# A nanobody interface with a DUF3718 protein

The target was a DUF3718 domain-containing protein from Gammaproteobacteria. Its binding site was a largely helical surface with aromatic, aliphatic and charged side chains.

Target sequence: MNIPKNRAARNLLLVAATCSLLMACNSSTQDEQLAWINDWDSFARYEQKMEMLNNCFKQANVRSMSEEMSAKQQRTFNSCELNSIVEIAEDEGIYLDAELLQANIIQL

Starting nanobody (VHH) sequence: QVQLVESGGGSVQAGGSLRLSCAASGSISSFNATAWFRQAPGKGREGVAVIYRRTFYADAVKGRFTISQDNAKNTLYLQMNSLKPEDTAMYYCAAASKDIDFSDPPDEESYDYWGQGTQVTVSS

Folding the sequences together gives this model.
Amino acid sequence: MNIPKNRAARNLLLVAATCSLLMACNSSTQDEQLAWINDWDSFARYEQKMEMLNNCFKQANVRSMSEEMSAKQQRTFNSCELNSIVEIAEDEGIYLDAELLQANIIQL
Amino acid sequence: QVQLVESGGGSVQAGGSLRLSCAASGSISSFNATAWFRQAPGKGREGVAVIYRRTFYADAVKGRFTISQDNAKNTLYLQMNSLKPEDTAMYYCAAASKDIDFSDPPDEESYDYWGQGTQVTVSS
Repeated sequence: MNIPKNRAARNLLLVAATCSLLMACNSSTQDEQLAWINDWDSFARYEQKMEMLNNCFKQANVRSMSEEMSAKQQRTFNSCELNSIVEIAEDEGIYLDAELLQANIIQL
Repeated sequence: QVQLVESGGGSVQAGGSLRLSCAASGSISSFNATAWFRQAPGKGREGVAVIYRRTFYADAVKGRFTISQDNAKNTLYLQMNSLKPEDTAMYYCAAASKDIDFSDPPDEESYDYWGQGTQVTVSS
């Protein structure tokens, strides 16, 4: 197979290779995502999850666990929680779909 | 003083289901956390499921048990499906009026209110 000798054809080959590498780095299968989500719910993660939740309570200005959140506080808390979990999973190499995460973790 | 009273325990065959209830004498929504613990014969008491803004489950019960709370009825529930002989234990509901300690999940010392327990027996 002859490699293209002109600059335009070489640039197309280089672009295709880099796109493939970037796409592979940014995806996780649904099975991998669900396995990570199930682990997130385990008692092994209790301390990490509680620290994240308390941080999100602070961001939403929730002063006590008995305080009922306003609609605005609930939106702020849910956004904080979603973003925090996505960041933790990404640090562990798992790229979560927001819809899958919301359907499986944020149920209260 | 808040009182917690469990009900719904009993004997069931493996693969069966039970629903435990825990009635609280005060507003259950005022607690920072609510939980089910269990103690098998000759073993220490262990956490089964916790509500602290979100649910948490022991690995042994995840996918089979569901904790839920009805604030209007002041009642905590544990739906137990696909029961196994190793689920045989005295089940306790508990509540925490203070924030739960982060140092040791699910630390029973963080819970200051406890029921008397209800027996669940699962035969093979």

Residues are numbered sequentially along each chain, without an antibody numbering scheme. Every structure and binding outcome described here was predicted by computation, and none was measured.

In the starting model, the binder's CDR2 loop lay against target Phe43, Tyr46, Lys49, Met50 and Leu53, and reached target Phe57, Met65 and Glu81. CDR3 added contacts beside it. Each step made one change to the working design, meaning the best design up to that point.

## CDR1

Step 1, F31Q, left predicted affinity about the same. Neither phenylalanine nor glutamine at this binder position kept a steady contact with the target, which probably explains why an aromatic ring and a polar amide served equally well. The working design retained Phe31.

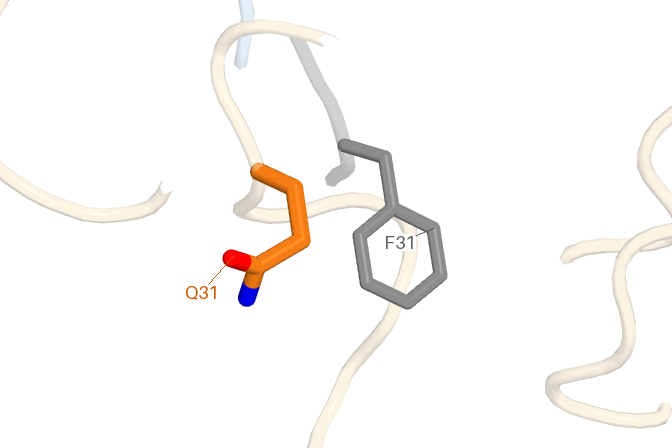
The F31Q change, with the old side chain in gray and the new one in orange; target residues, blue in close-ups, are too distant to appear here. The close-ups each come from a single predicted structure, whose polar contacts are dashed; only those that persist from model to model count as bonds in the text.

## CDR2 and CDR3 along the helical surface

Step 2 introduced F56D in CDR2, and predicted affinity fell sharply. Binder Phe56 had rested against target Phe43, Tyr46, Lys49 and Met50, whereas the aspartate variant could not be placed reliably. A short, charged side chain would probably leave this mostly nonpolar patch uncovered and be costly to bury.

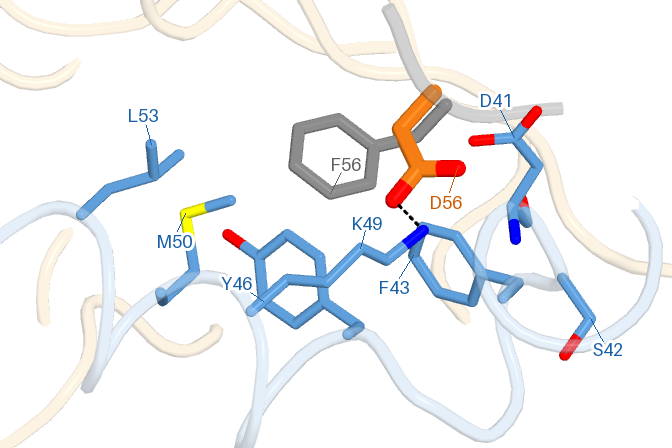
F56D among target Phe43, Tyr46, Lys49 and Met50.

With Y52G in step 3, the modelled interaction became much weaker. Tyr52 of the binder's CDR2 had touched target Met50 and Met65, and with glycine the binding arrangement was uncertain. Methionines pack well against aromatic rings, so glycine plausibly removed a useful surface while also loosening the loop.

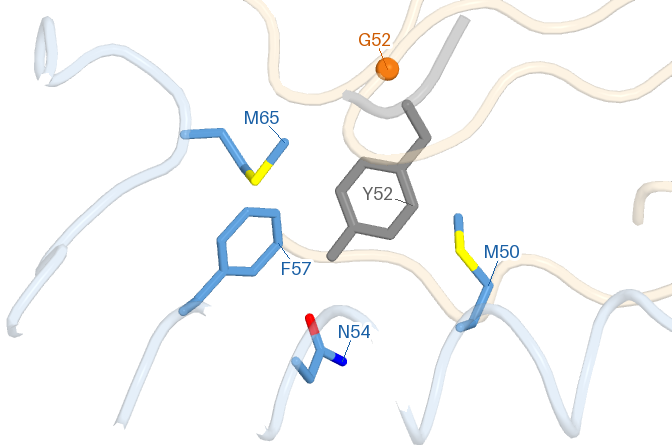
Y52G laid onto the earlier pose, near target Met50, Asn54, Phe57 and Met65.

Step 4, T55D in CDR2, brought a predicted loss. Binder Thr55 had formed a hydrogen bond to target Lys49 through its backbone, and the variant gave no dependable model of the complex. Aspartate has the same backbone groups, so that contact alone did not explain the result.

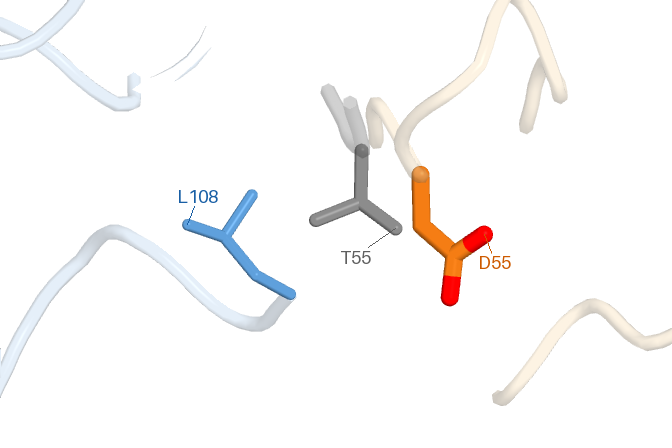
T55D beside target Leu108.

The F56V variant of step 5 was predicted to bind worse. The binder's ring no longer covered target Phe43, Tyr46, Lys49 and Met50, and no clear placement emerged. The loss was smaller than with aspartate, suggesting that nonpolar character helped but that valine lacked the reach of phenylalanine.

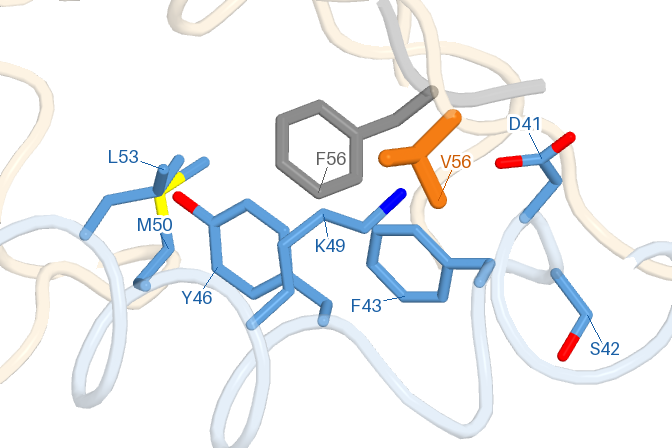
F56V with target Phe43, Tyr46, Lys49 and Met50.

In step 6, Y57W in CDR2 produced a large predicted loss. Binder Tyr57 had shared a hydrogen bond with target Phe43, backbone to backbone, while the variant's position on the target was unresolved. The larger indole may have disturbed the close approach that such a bond requires.

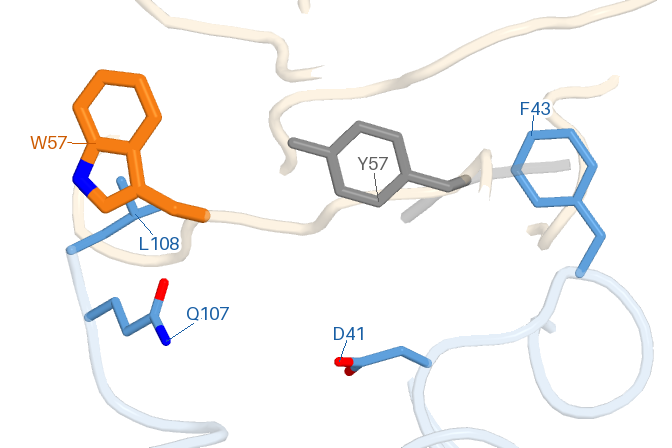
Y57W superimposed on the earlier pose, with target Asp41, Phe43, Gln107 and Leu108.

Step 7 made P106L in CDR3, and the nanobody was predicted to bind far more weakly. Binder Pro106 had lain against target Phe43, but the leucine variant had no trustworthy pose. Since leucine is also nonpolar, its branched shape may have fitted poorly. The starting sequence remained the working design.

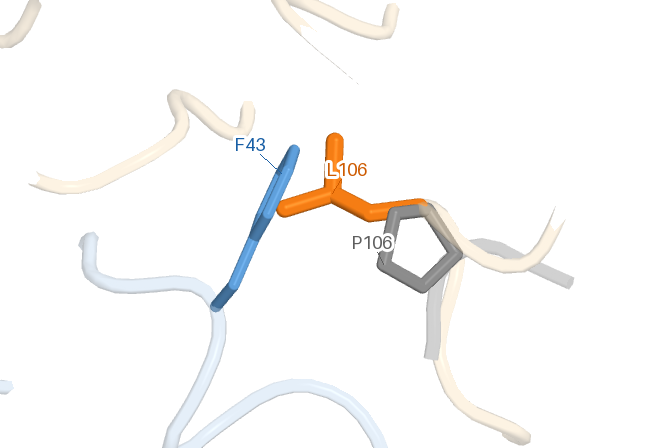
P106L laid onto the earlier pose beside target Phe43.

Step 8, Y52T, lowered predicted affinity. The binder lost the ring that had met target Met50 and Met65, and its placement became uncertain. Threonine cost less than glycine, perhaps because it preserved some bulk and backbone restraint, but neither small residue could stand in for tyrosine.

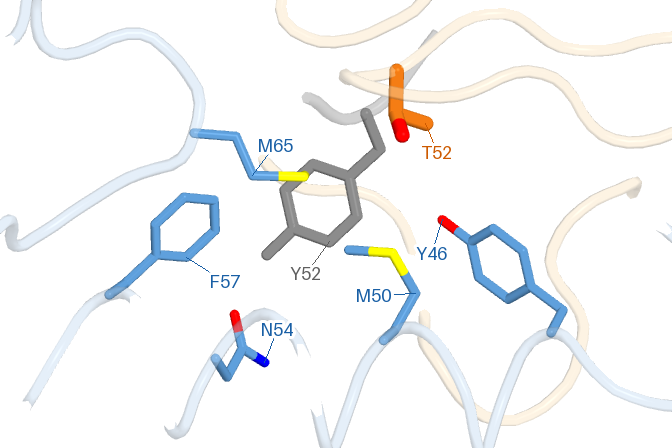
Y52T near target Tyr46, Met50, Phe57 and Met65.

## CDR2 between the helices and the target's C-terminal end

Step 9 introduced T55R, and predicted affinity rose sharply. Where binder Thr55 had made a backbone hydrogen bond to target Lys49, Arg55 bonded to the backbone of target Asn104 and lay against Ile106. Its length probably brought the target's C-terminal end within reach.

Neighbouring contacts changed too: binder Arg53 exchanged packing against target Phe57 for Met50, and binder Arg54 picked up target Lys49. The gain may therefore have reflected an adjustment of the whole loop. T55R entered the working design.

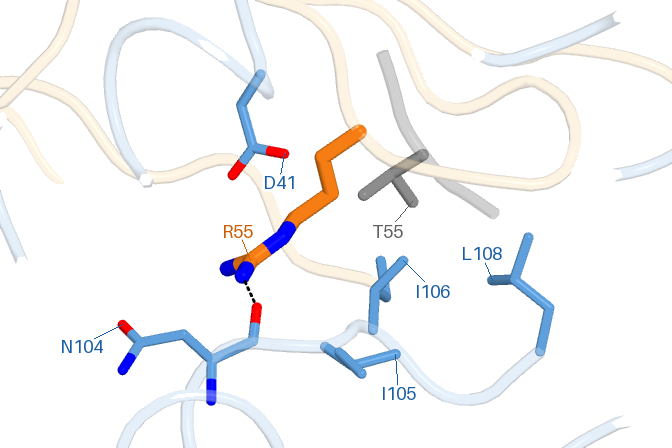
T55R with target Asp41, Asn104, Ile105, Ile106 and Leu108.

In step 10, R54L made the modelled interaction much weaker than that of the new working design. Binder Arg54, in CDR2, had formed a salt bridge with target Glu81 while lying along Lys49, Leu53 and Ile106. Leucine kept only the Lys49 contact. Arginine apparently did two jobs, packing with its long stem and pairing with an acid at its tip.

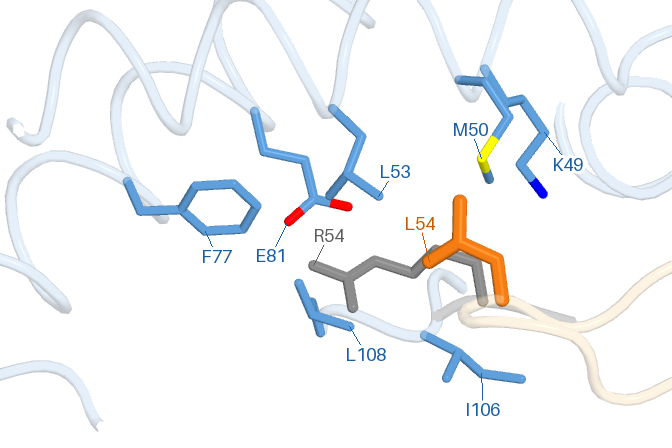
R54L among target Lys49, Leu53, Glu81 and Ile106.

Step 11 tried R54F, for a large predicted loss. No reliable arrangement replaced the one in which binder Arg54 had touched target Lys49, Leu53 and Ile106. A phenyl ring offers nonpolar surface but cannot pair with target Glu81, a likely reason for the result.

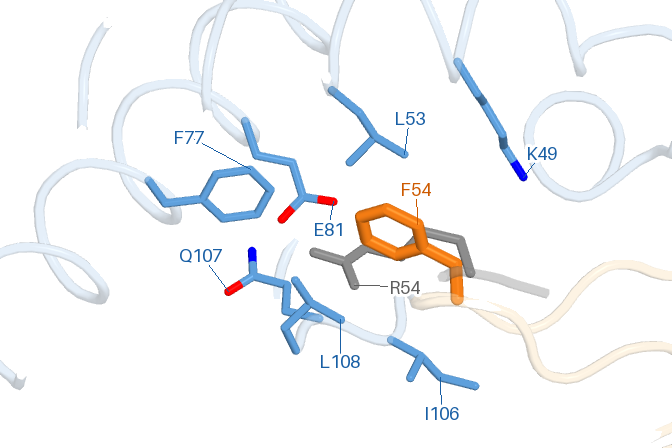
R54F near target Lys49, Leu53, Phe77 and Glu81.

With F56W in step 12, predicted affinity fell steeply. In the working design, binder Phe56 sat against target Phe43, Tyr46 and Lys49, whereas the tryptophan variant could not be positioned with confidence. Taken with the valine result, this suggested a space that suited a particular size and shape of side chain.

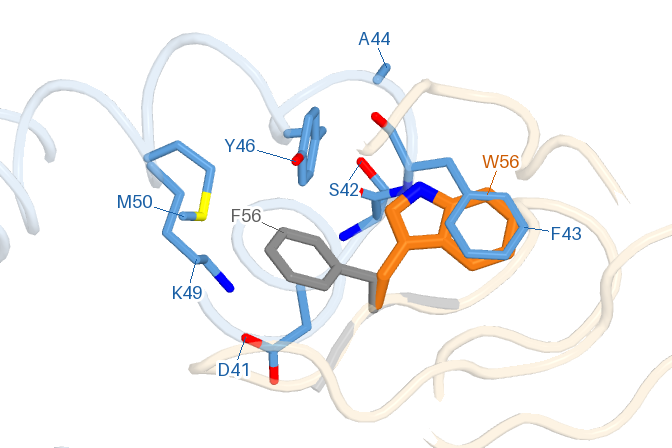
F56W overlaid on the earlier pose, with target Phe43, Tyr46, Lys49 and Met50.

The R54W variant of step 13 was predicted to bind far worse. The binder gave up the arginine that had paired with target Glu81, and the modelled complex was too uncertain to assign new contacts. Tryptophan is large and can donate a hydrogen bond, but neither property appeared to replace a positive charge.

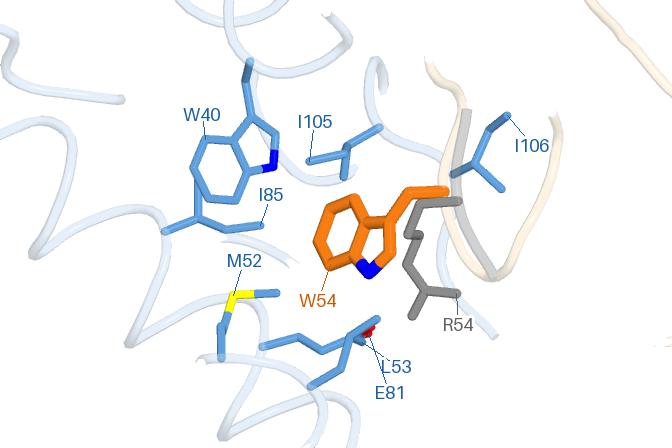
R54W with target Trp40, Leu53, Glu81 and Ile106.

Step 14, F56L, weakened the modelled interaction. Binder Leu56 still touched target Phe43, Tyr46 and Lys49 and added Met50, but the nanobody shifted on the target. Touching more residues need not mean fitting better, and the flat phenyl ring probably matched its aromatic neighbours more closely. Phe56 stayed in the working design.

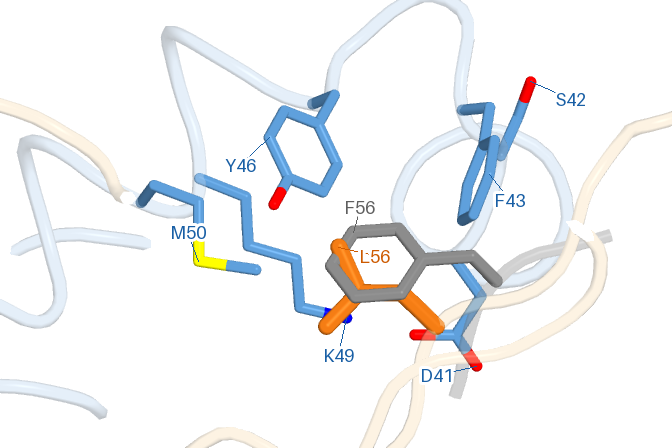
F56L among target Phe43, Tyr46, Lys49 and Met50.

## CDR3 beside target Phe43

Step 15 made P106R, and the nanobody was predicted to bind more tightly. Both proline and arginine at binder position 106 contacted target Phe43, so the partners alone did not explain the gain. Arginine can lay its stem or its positively charged end against an aromatic ring, which may have helped. P106R joined T55R in the working design.

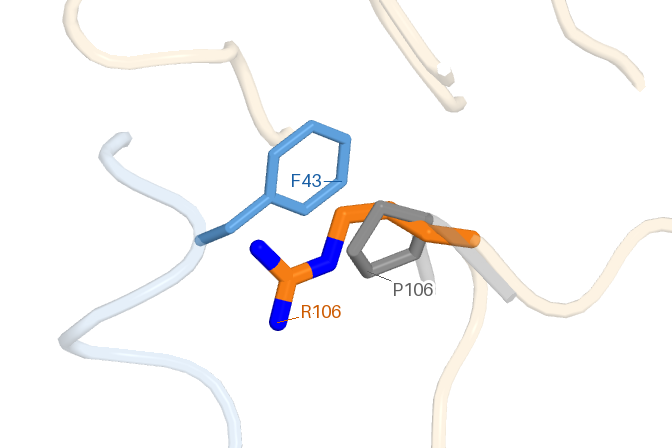
P106R beside target Phe43.

## The tip of CDR2

In step 16, R53F brought a predicted gain. Binder Arg53 had touched target Met50 and Met65 and formed a hydrogen bond to target Asn54. The new phenylalanine instead nestled among target Leu53, Phe57, Met65, Met69 and Phe77. Covering this hydrophobic cluster probably outweighed the lost hydrogen bond.

Nearby, binder Tyr52 regained contact with target Met65, while binder Arg54 lost its contact with target Lys49. The working design now carried R53F/T55R/P106R.

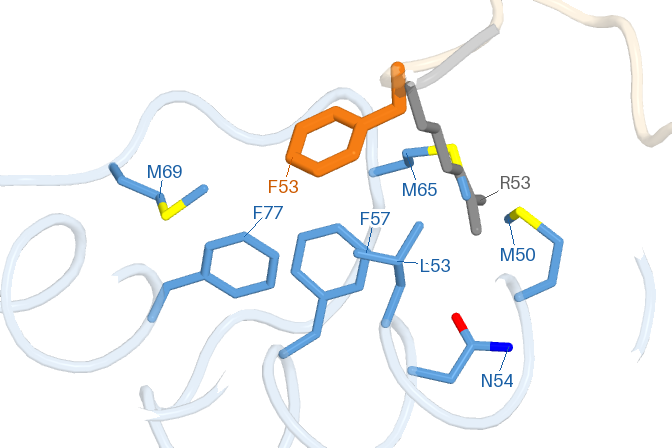
R53F with target Leu53, Phe57, Met65, Met69 and Phe77.

Step 17, R55K, left the modelled interaction essentially unchanged. By this stage binder Arg55 showed only a backbone hydrogen bond to target Lys49; lysine kept that bond and also touched target Leu108. A long, positive side chain may thus have mattered more than the particular bond to target Asn104 seen earlier. Arg55 was retained.

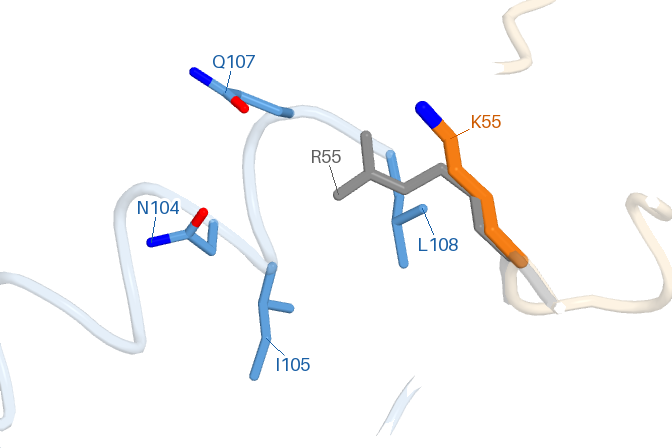
R55K near target Asn104, Ile105, Gln107 and Leu108.

Step 18 repeated R54F on the current working design, and predicted affinity dropped sharply. Binder Arg54 had contacted target Leu53 and paired with Glu81. Phenylalanine kept Leu53 and added target Lys49, while binder Phe53 gained target Leu108, but the salt bridge was gone. Extra packing apparently could not repay that loss, although the same substitution had helped one position earlier in the loop.

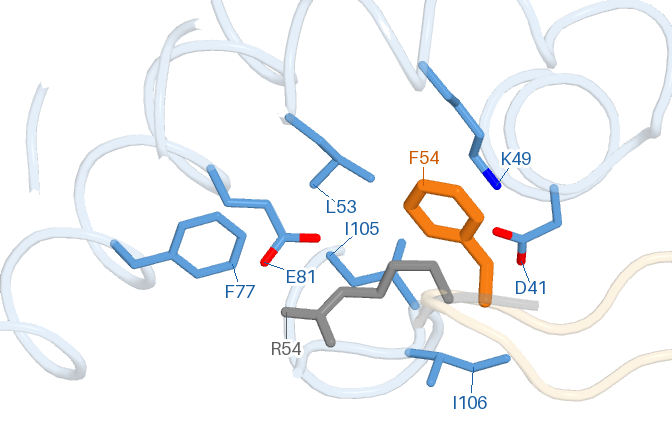
R54F among target Lys49, Leu53, Phe77 and Glu81.

## The CDR3 side of the interface

With R106F in step 19, the nanobody was predicted to bind much more weakly. Binder Arg106 had rested on target Phe43, and the variant yielded no convincing placement. As with leucine, a bulky hydrophobic residue seemed a poor fit here despite the aromatic partner, though the contacts did not reveal why. The change was not kept.

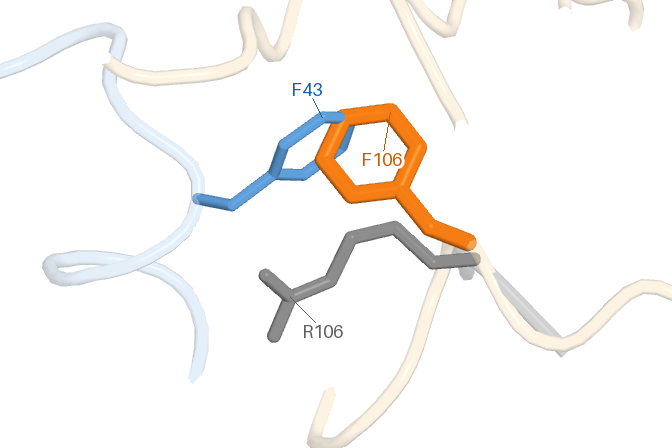
R106F laid onto the earlier pose next to target Phe43.

## The whole interface

The best design carried R53F/T55R/P106R. It was predicted to bind far better than the starting nanobody, and its interface was modelled with confidence.

Final sequence: QVQLVESGGGSVQAGGSLRLSCAASGSISSFNATAWFRQAPGKGREGVAVIYFRRFYADAVKGRFTISQDNAKNTLYLQMNSLKPEDTAMYYCAAASKDIDFSDPRDEESYDYWGQGTQVTVSS

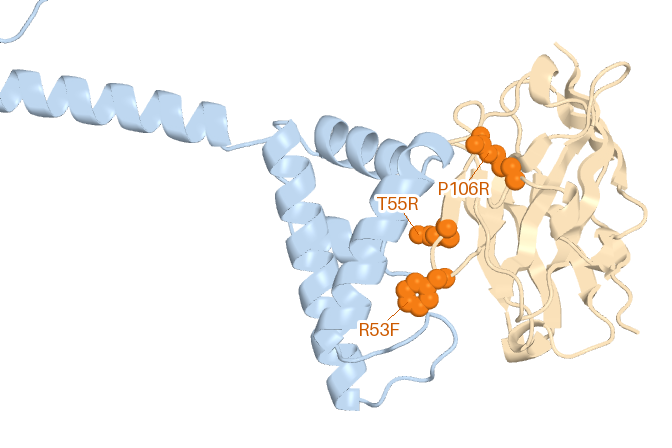
The whole final complex, with the target in pale blue, the binder in pale orange and the side chains that differ from the start as orange spheres.

CDR2 carried most of this interface. Target Phe43 was a hub, touched by binder Val50, Phe56 and Ala58 from CDR2 and by Pro105 and Arg106 from CDR3. Binder Tyr57 paired its backbone with those of target Asp41 and Phe43, and the binder's framework residue Lys62 formed a salt bridge with target Asp39.

The predictions favored aromatic side chains at three binder positions: tyrosine at 52 against target Tyr46, Met50 and Met65, phenylalanine at 53 in the cluster around target Met69 and Phe77, and phenylalanine at 56 beside target Phe43 and Tyr46. Between these rings they favored positive residues, with arginine at 54 to pair with target Glu81 and either arginine or lysine at 55. In CDR3, they preferred arginine to proline at 106.

The changes to avoid, according to the same predictions, were small residues at binder position 52, hydrophobic replacements at 54, aspartate at 55 or 56, aliphatic residues at 56, tryptophan at 56 or 57, and leucine or phenylalanine at 106. Overall, the models favored rings of fitting size on the target's nonpolar patches, with the salt bridge to Glu81 kept intact.